# Side-chain substitutions in a minibinder against an SH3b domain-containing protein

The target is an SH3b domain-containing protein from Gammaproteobacteria, and the sequence shown may be a single domain of it.

Target: MKKQLKFIIFTFLMIGPAASYADFGFIQDKDGYVNVRGNSSLNSKVTSKLNNNEIVSCVMDEGTNNFCLVNASNGVTGFVYKNRINNFSGYTSIKLSQYSREKAVYNDKNIIVEVYAKKAILDPKLYKNFKGEYKYFNDKKFFGTDGSLPNNDFLQLDKIIIKDKDKKIEIGKNDIEQYFFPKNGIDGDKNELADFKIYYLNNNIYILNTFNNGGAAAYNIVLNIKNGKVISNKAWKVEI

Starting minibinder, 70 residues: MEELLRLFGQDPAKFKDSSKEEKNPDGSKTYYFSNDKKAIRIDVTRKGKSAAMIFDIKNGKRFLTQFKKA

The two are predicted to dock like this:
Amino acid sequence: MKKQLKFIIFTFLMIGPAASYADFGFIQDKDGYVNVRGNSSLNSKVTSKLNNNEIVSCVMDEGTNNFCLVNASNGVTGFVYKNRINNFSGYTSIKLSQYSREKAVYNDKNIIVEVYAKKAILDPKLYKNFKGEYKYFNDKKFFGTDGSLPNNDFLQLDKIIIKDKDKKIEIGKNDIEQYFFPKNGIDGDKNELADFKIYYLNNNIYILNTFNNGGAAAYNIVLNIKNGKVISNKAWKVEI
Amino acid sequence: MEELLRLFGQDPAKFKDSSKEEKNPDGSKTYYFSNDKKAIRIDVTRKGKSAAMIFDIKNGKRFLTQFKKA
Repeated sequence: MKKQLKFIIFTFLMIGPAASYADFGFIQDKDGYVNVRGNSSLNSKVTSKLNNNEIVSCVMDEGTNNFCLVNASNGVTGFVYKNRINNFSGYTSIKLSQYSREKAVYNDKNIIVEVYAKKAILDPKLYKNFKGEYKYFNDKKFFGTDGSLPNNDFLQLDKIIIKDKDKKIEIGKNDIEQYFFPKNGIDGDKNELADFKIYYLNNNIYILNTFNNGGAAAYNIVLNIKNGKVISNKAWKVEI
Repeated sequence: MEELLRLFGQDPAKFKDSSKEEKNPDGSKTYYFSNDKKAIRIDVTRKGKSAAMIFDIKNGKRFLTQFKKA
């Protein structure tokens, strides 16, 4: 009885969160692609392949495993050898400087990135159902729920403003309004706007985030701005 | 909860005293199971789809070794 109570209490403390944060990177291999495997070993079956430059999120663990579980922008999930993933080496990380519930500011020297959110629009006429799940908002595939409508506790992205010296780029609501998230995050006291990863090199900007991390409707976004133009706007569910 | 472990090839008897359910704001649920050798996280959608992350525990550290969908 007493020994089991000690083990139960200790076990509950050790149940704690599994690897909950992912590092973003892109596939980089001399052969132009990497194998994706079903388990974290070289002997496990190859289940898919990922071409160079595919954006992935890599689920981190507490150990020194040579593989990570990747979730790729093309929807592929599986184990990839870590040294085939470039985690934006050589890029400048634009750091968070301030944030509130509906705004975050990232800056480095002369580059400022402001991310704005607003209360989710709840008008059900703007949402379309597909096979028993709400999948579209304003005719755009939307993310952040498990097929339900968002509620009063949700935000959506409103705009992103990039200031580079005298230049200003605005990514308006029509490009990003489909990205929804609980205002306090999955864990109850988290500001999702404060967790962006923003990388800059030679007029090329990547803006990345995992929203709803820890929930089954978790998703990644990637915005790539090159020479002042949005050249990529992708979102994909983290696995399920 | 025992049925989720069996679905992913695990023996529920090895996890009798260590389980946790969390309800997520997005409408999904997350289940955690652990013992001295393994930690398991299972995400379940409101429509019942599930996936498991299975960790091996070595020297108090968790190594993510398996991912399975059901």

The site consists mostly of target loops, including those around Ile15, Glu62, Asp146, Ala216 and Ile240, together with strand residues such as Val59, Leu69 and Phe79. The binder meets it with five strands and the loops that join them.

All structures and binding effects described here come from calculation, not experiment. Substitutions are made in the binder, and each mutant is compared with the reference, the best design up to that point.

## 1. Positions 17, 44 and 49

Changing aspartate 17 to leucine, valine 44 to alanine and lysine 49 to methionine is predicted to impair binding. In the starting design, Lys49 rests against target Ile240, Val44 grazes target Ala216 and Ile240, and Asp17 has no lasting contact. The mutant cannot be placed reliably on the target, and no single substitution can be blamed. The starting design remains the reference.

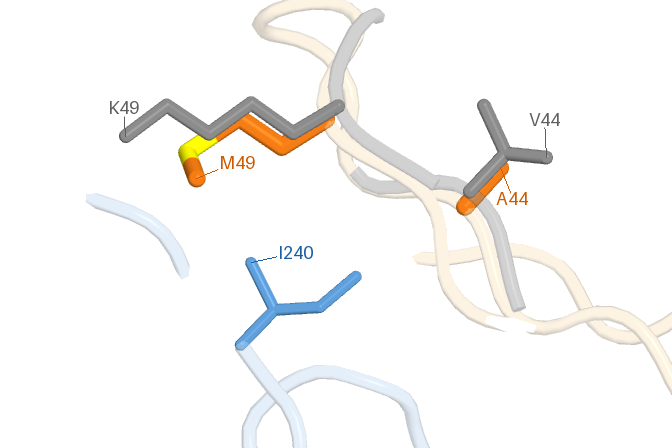
Valine 44 to alanine and lysine 49 to methionine near target Ile240, with old side chains in gray, new ones in orange and target residues in blue. The close-ups each come from a single predicted structure, whose polar contacts are dashed; the text follows the consensus of the predictions, so the two can differ.

## 2. Position 18

With serine 18 changed to asparagine, the modelled interface improves. The serine only brushes target Ile15, and the asparagine has no persistent partner. Some contacts elsewhere disappear, including that of binder Met53 with target Leu69, so the contacts do not explain the gain. This mutant becomes the reference.

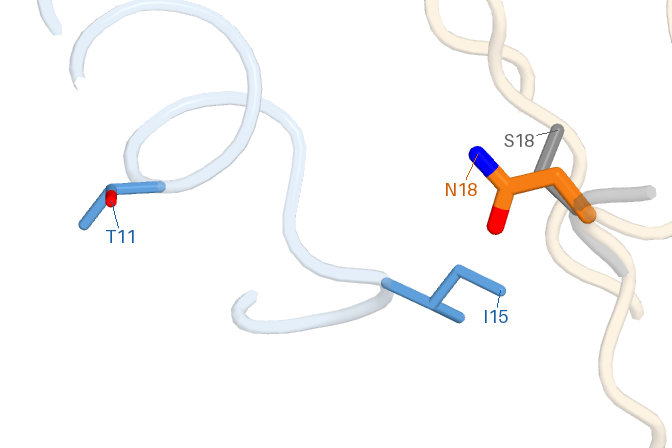
Serine 18 to asparagine, with target Thr11 and Ile15.

## 3. Position 24

Asparagine 24 to tyrosine is disfavored by the calculation. The larger side chain keeps the contact with target Ile186 and also reaches Gly215. However, nearby binder Asp26 loses its backbone hydrogen bond to target Asp146 and its contact with Ile186, which may outweigh the added surface. The reference stays as it is.

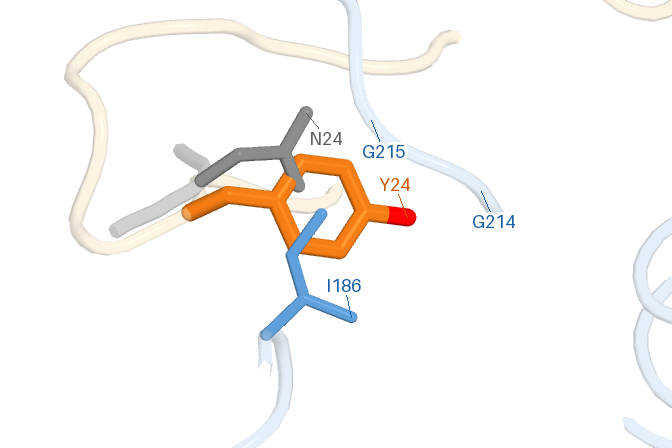
Asparagine 24 to tyrosine, with target Ile186, Gly214 and Gly215.

## 4. Positions 51, 63 and 69

Alanine 51 to glycine, phenylalanine 63 to tryptophan and lysine 69 to arginine together make the modelled interface deteriorate sharply. In the reference, Ala51 touches target Ile240, Phe63 lies on target Gly63 and Thr64, and Lys69 just reaches target Glu239. The mutant has no dependable binding position. Glycine may loosen its strand and tryptophan may be too bulky, but these effects cannot be separated. None of the three is kept.

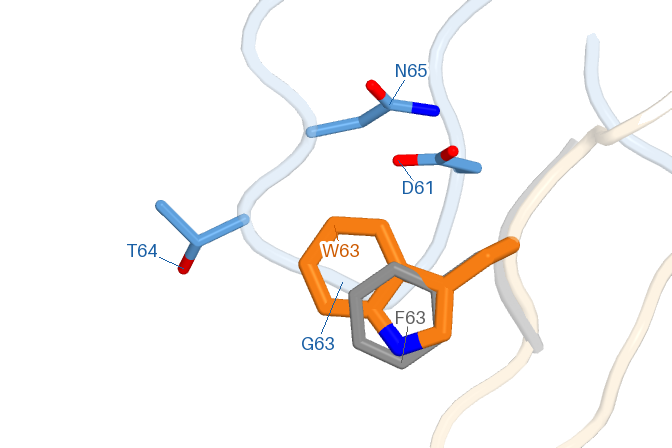
Phenylalanine 63 to tryptophan, laid onto the reference pose, with target Asp61, Gly63, Thr64 and Asn65.

## 5. Positions 24, 41 and 53

The calculation favors the combination of asparagine 24 to tyrosine, arginine 41 to lysine and methionine 53 to tyrosine. Where Met53 touches only target Tyr21, Tyr53 lies against Tyr21, Leu69 and Glu239 and hydrogen-bonds to Tyr21 and Glu239. A ring tipped with a hydroxyl suits such a mixed nonpolar and polar patch.

Lys41 preserves the arginine's hydrogen bond to the backbone of target Gly214 but gives up its contact with Ala18. Tyr24 again touches target Ile186 and Gly215. Since Tyr24 alone is disfavored, the gain probably depends on position 41, position 53 or both. All three substitutions enter the reference.

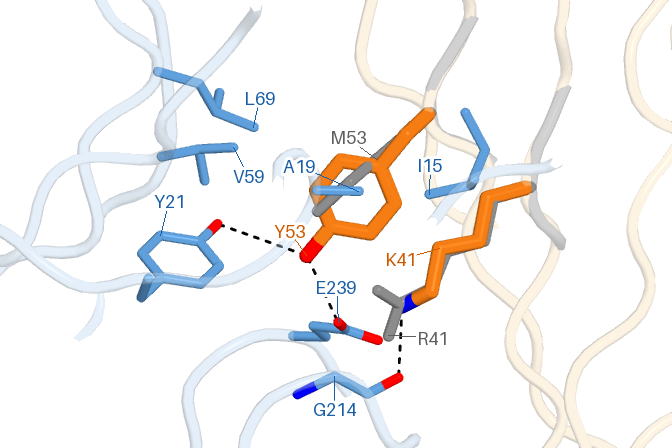
Arginine 41 to lysine and methionine 53 to tyrosine, with target residues including Tyr21, Leu69, Gly214 and Glu239.

## 6. Positions 49, 62 and 67

Lysine 49 to methionine, arginine 62 to tyrosine and phenylalanine 67 to isoleucine are together predicted to impair binding severely. In the reference, Arg62 forms backbone hydrogen bonds and a salt bridge with target Glu62, Phe67 covers target Leu69 and Thr77, and Lys49 meets target Ile240. The mutant removes two positive charges and shrinks a hydrophobic side chain, and it finds no convincing placement. It is set aside.

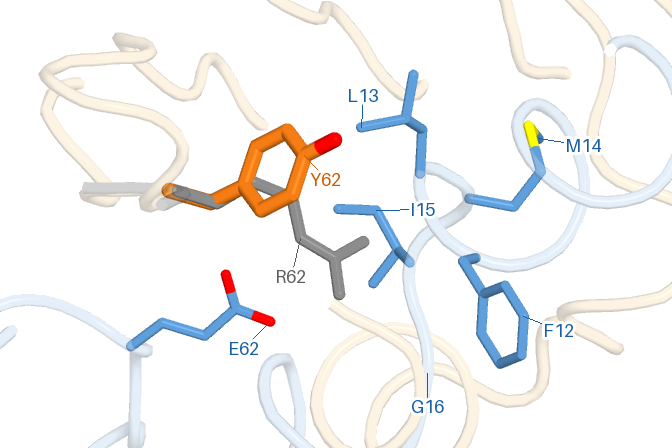
Arginine 62 to tyrosine, laid onto the reference pose, with target residues including Met14, Ile15 and Glu62.

## 7. Position 20

Changing lysine 20 to arginine leaves the modelled interface about as good as before. Neither side chain engages the target consistently, and the positive charge is conserved. The reference keeps lysine.

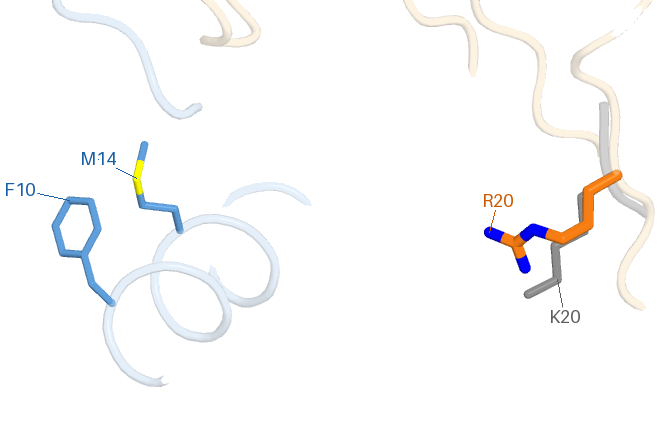
Lysine 20 to arginine, with target Phe10 and Met14.

## 8. Position 28

Serine 28 to valine is strongly disfavored by the calculation. The serine makes only glancing contact with target Asp146, Ala216 and Ala217, yet the mutant yields no trustworthy complex. Valine is both branched and nonpolar, so crowding or loss of the hydroxyl could be responsible. Serine is retained.

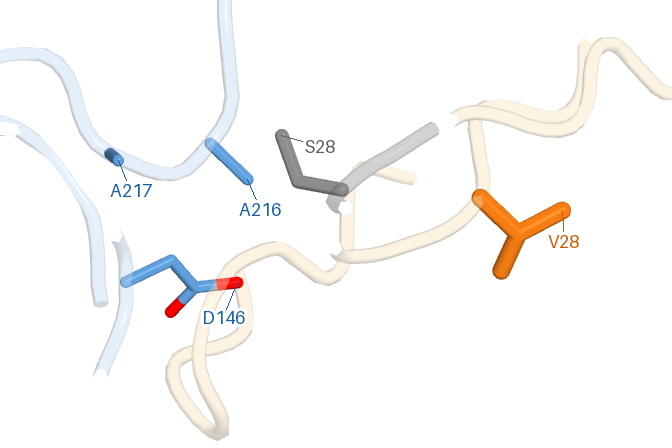
Serine 28 to valine, laid onto the reference pose, with target Asp146, Ala216 and Ala217.

## 9. Position 28

When serine 28 is changed to alanine, the modelled interface deteriorates greatly. Again the binder has no reliable position. Alanine is smaller than serine, so crowding cannot explain both results, whereas the missing hydroxyl could. In the starting design, that group hydrogen-bonds to the backbone of target Ala216, although the bond is not a steady feature of the reference. Serine stays.

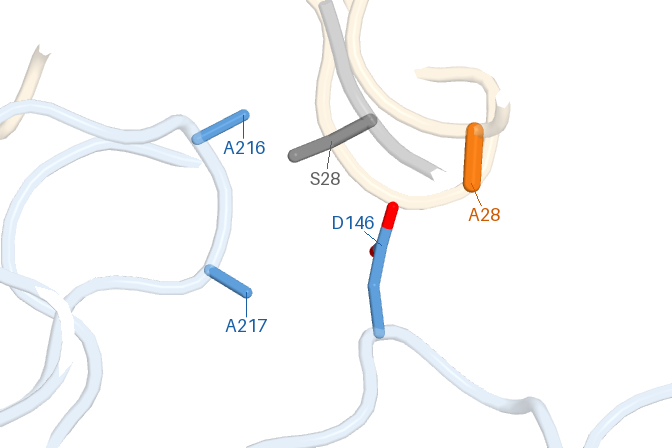
Serine 28 to alanine, laid onto the reference pose, with target Asp146, Ala216 and Ala217.

## 10. Positions 40, 47 and 53

Isoleucine 40 to threonine, lysine 47 to arginine and tyrosine 53 to arginine bring a large loss in predicted binding. Arg47 gains a salt bridge to target Glu133 and a hydrogen bond to the backbone of Gly132. Arg53 pairs with target Glu239 and still touches Leu69, but loses Tyr21. Binder Lys41 also loses its bond to target Gly214, and binder Leu64 its side-chain contact with target Asp61.

Position 40 has no stable target contact in either design, though threonine there could weaken the binder's own fold. Whichever change is responsible, the new salt bridges do not compensate, and the mutant is discarded.

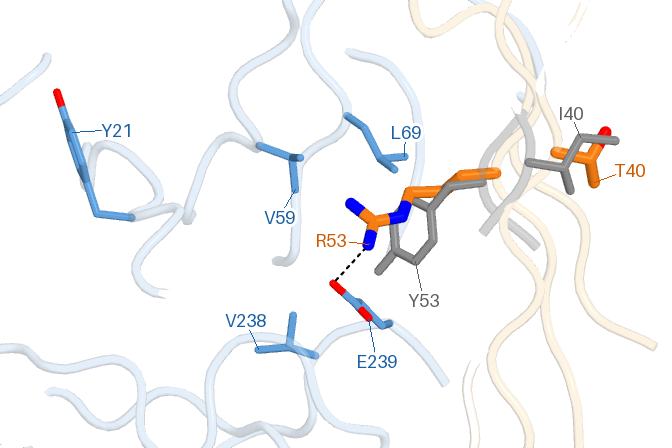
Tyrosine 53 to arginine and isoleucine 40 to threonine, with target residues including Tyr21, Leu69 and Glu239.

## 11. Position 14

Lysine 14 to leucine is predicted to improve binding. Neither residue makes sustained contact with the target, so the effect is presumably indirect. Binder Asp26 gains a hydrogen bond to the backbone of target Asp146, and binder Ser28 settles against the same residue. Meanwhile, binder Asp43 shifts from target Ala216 to Gly215, and binder Pro25 leaves target Pro182 and Ile186. A closer fit at Asp146 may account for the gain. Leu14 joins the reference.

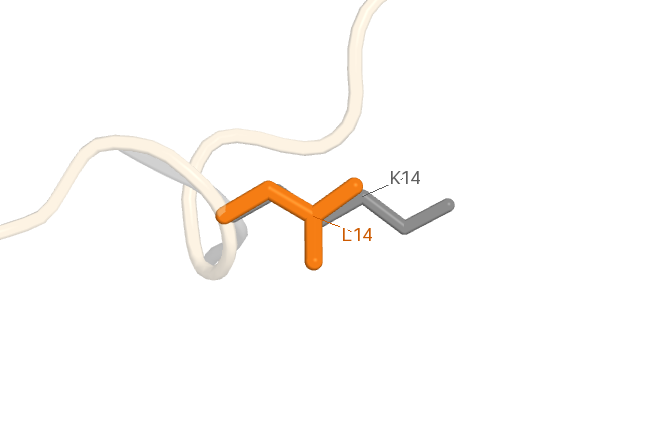
Lysine 14 to leucine, with no target residue close enough to be drawn.

## 12. Positions 18, 62 and 64

The calculation heavily disfavors asparagine 18 to glutamine combined with arginine 62 to tyrosine and leucine 64 to glutamine. In the reference, Asn18 has no regular partner, Arg62 lies along target Glu62, and Leu64 nestles among target Val59, Asp61, Leu69 and Phe79. A polar glutamine would be expected to suit this largely hydrophobic pocket poorly, but the mutant gives no credible pose and the cause is not isolated. The reference is unchanged.

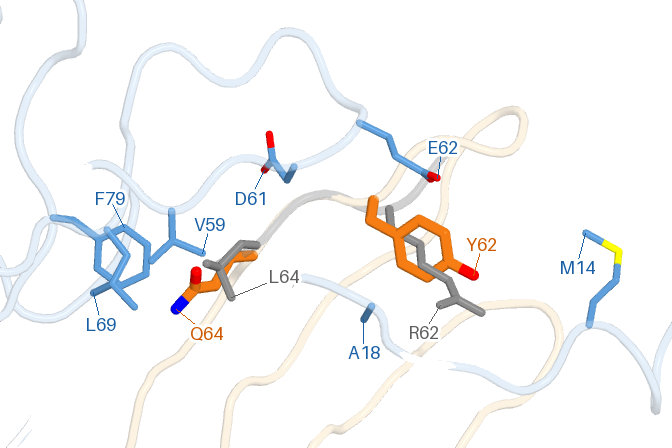
Arginine 62 to tyrosine and leucine 64 to glutamine, laid onto the reference pose, with target residues including Val59, Glu62, Leu69 and Phe79.

## 13. Positions 17, 55 and 67

With aspartate 17 to glutamine, phenylalanine 55 to leucine and phenylalanine 67 to leucine, the modelled interface deteriorates markedly. In the reference, Phe55 rests on target Ala19 and Asp61, Phe67 spans target Leu69, Thr77 and Val238, and Asp17 holds no steady contact. Leucine is hydrophobic but lacks a ring's broad, flat face, which may be why the mutant's placement is so uncertain. All three substitutions are dropped.

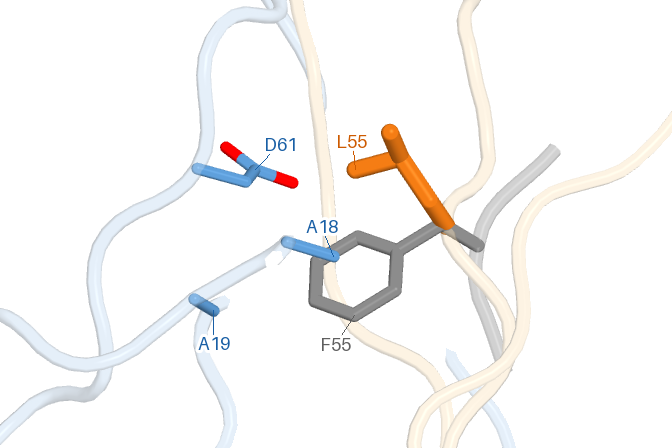
Phenylalanine 55 to leucine, laid onto the reference pose, with target Ala18, Ala19 and Asp61.

## 14. Positions 41, 50 and 62

Changing lysine 41 to glutamate, serine 50 to proline and arginine 62 to leucine is predicted to impair binding greatly. In the reference, Lys41 and Ser50 only skim target Ala19 and Ile240, respectively, while Arg62 adjoins target Glu62. No dependable complex emerges for the mutant. It loses positive charge facing a site with several acidic residues, and it puts proline, which has no backbone NH, into a strand. Either could be costly. The reference stands.

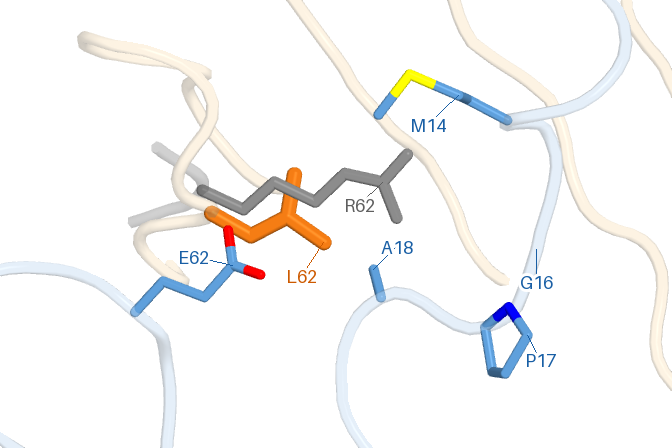
Arginine 62 to leucine, laid onto the reference pose, with target Met14, Gly16, Pro17, Ala18 and Glu62.

## 15. Position 20

Lysine 20 to glycine makes little difference to predicted binding. Neither residue has a lasting target contact. Since both arginine and glycine are tolerated, this side chain appears to contribute little. Lysine remains in the reference.

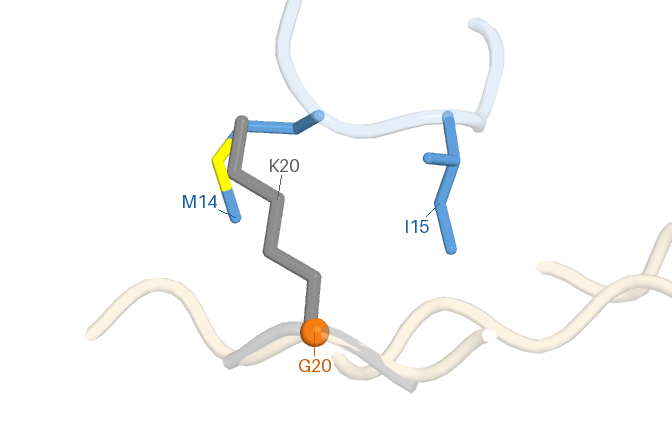
Lysine 20 to glycine, with target Met14 and Ile15.

## 16. Position 61

For lysine 61 to phenylalanine, the calculation is strongly unfavorable. The lysine only just meets target Glu62, yet the mutant cannot be positioned with confidence. So light a contact does not explain the result, although attraction between opposite charges can act without close packing. The substitution is not kept.

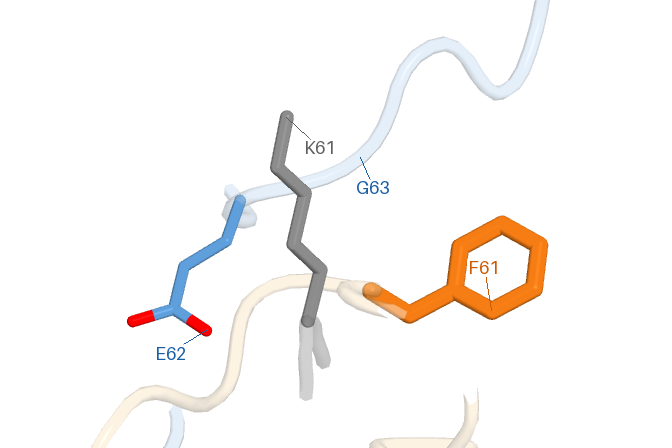
Lysine 61 to phenylalanine, laid onto the reference pose, with target Glu62 and Gly63.

## 17. Positions 55, 62 and 63

The modelled interface deteriorates substantially with phenylalanine 55 to tyrosine, arginine 62 to tyrosine and phenylalanine 63 to asparagine. Tyr55 keeps target Ala19 but trades Asp61 for Ile15. Tyr62 preserves the backbone bonds to target Glu62, adds one to Gly63 and touches Ile15. Asn63 hydrogen-bonds to the backbone of target Thr64 but covers only Gly63, whereas the phenylalanine also covers Thr64 and Asn65.

Elsewhere, binder Asp43 comes close to the like-charged target Glu239, and binder Phe67 loses target Val238. Lost packing and less favorable charge may outweigh the new hydrogen bonds. The reference is retained.

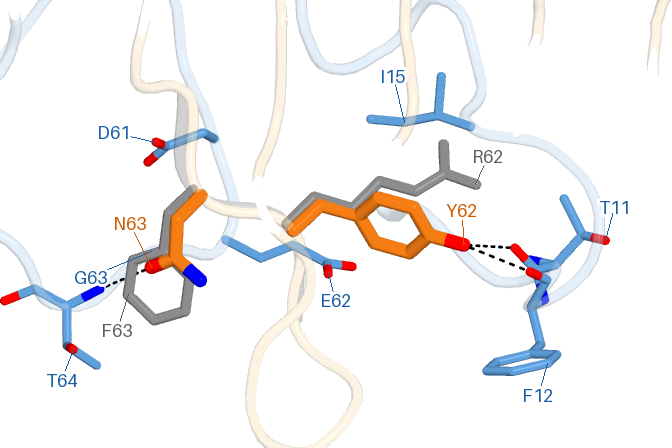
Arginine 62 to tyrosine and phenylalanine 63 to asparagine, with target residues including Ile15, Glu62, Gly63 and Thr64.

## 18. Position 62

Arginine 62 to tyrosine, on its own, is predicted to impair binding severely. The arginine lies against target Glu62 and bonds to it through the backbone, whereas the mutant has no reliable pose. Tyrosine can make those backbone bonds, as mutant 17 shows, so the side chain probably matters. Positive charge is a plausible reason, though the salt bridge seen in earlier designs is not persistent in this reference. This substitution alone could account for the poor showing of mutants 12 and 17, and perhaps mutant 6. Arginine stays.

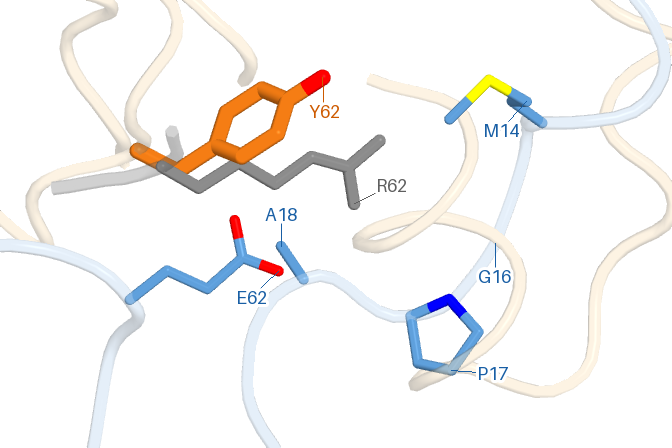
Arginine 62 to tyrosine, laid onto the reference pose, with target Met14, Gly16, Pro17, Ala18 and Glu62.

## The resulting design

Mutant 11 is the best design overall. It carries lysine 14 to leucine, serine 18 to asparagine, asparagine 24 to tyrosine, arginine 41 to lysine and methionine 53 to tyrosine. The calculation favors it by a wide margin over the starting design and models its interface with confidence.

Final minibinder: MEELLRLFGQDPALFKDNSKEEKYPDGSKTYYFSNDKKAIKIDVTRKGKSAAYIFDIKNGKRFLTQFKKA

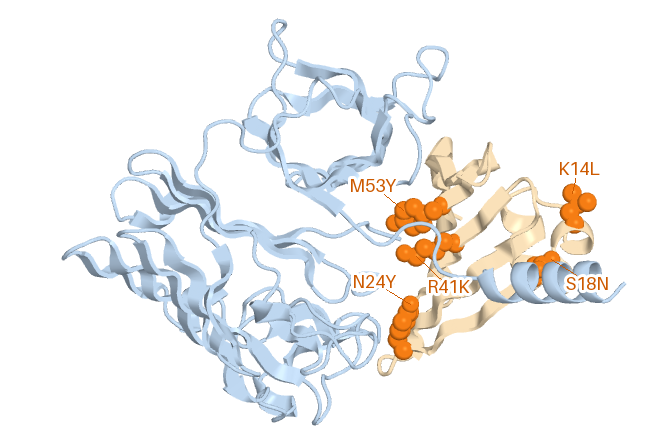
The final complex, with the target in pale blue, the binder in pale orange and the side chains that differ from the start as orange spheres.

## What the target wants from a binder

The predictions favor a binder whose fifth strand hydrogen-bonds through its backbone, at positions 62, 64 and 65, to target Ser40, Asp61, Glu62 and Asn65. Binder Leu64 occupies the pocket at target Val59, Leu69 and Phe79, and aromatic rings at binder positions 53, 55, 63 and 67 cover the surrounding surface. These side chains are changed only in combination, so their individual importance is inferred.

Single substitutions give firmer evidence for keeping the basic Lys61 and Arg62 beside target Glu62, and the small, hydroxyl-bearing Ser28 beside target Asp146. Binder Asp26 and Arg46 also hydrogen-bond to that Asp146 loop, while Thr45, Lys49 and Ala51 surround target Ile240. Leu14 and Asn18 are favored without steady contacts of their own, and position 20 appears permissive.

The calculations argue against nonpolar residues at binder position 28, aromatic replacements for the positive charges at 61 and 62 and, less directly, smaller or more polar residues among the hydrophobic contacts of the fifth strand. Extra salt bridges or hydrogen bonds do not by themselves ensure better predicted binding, and a lightly contacting residue is not necessarily free to change.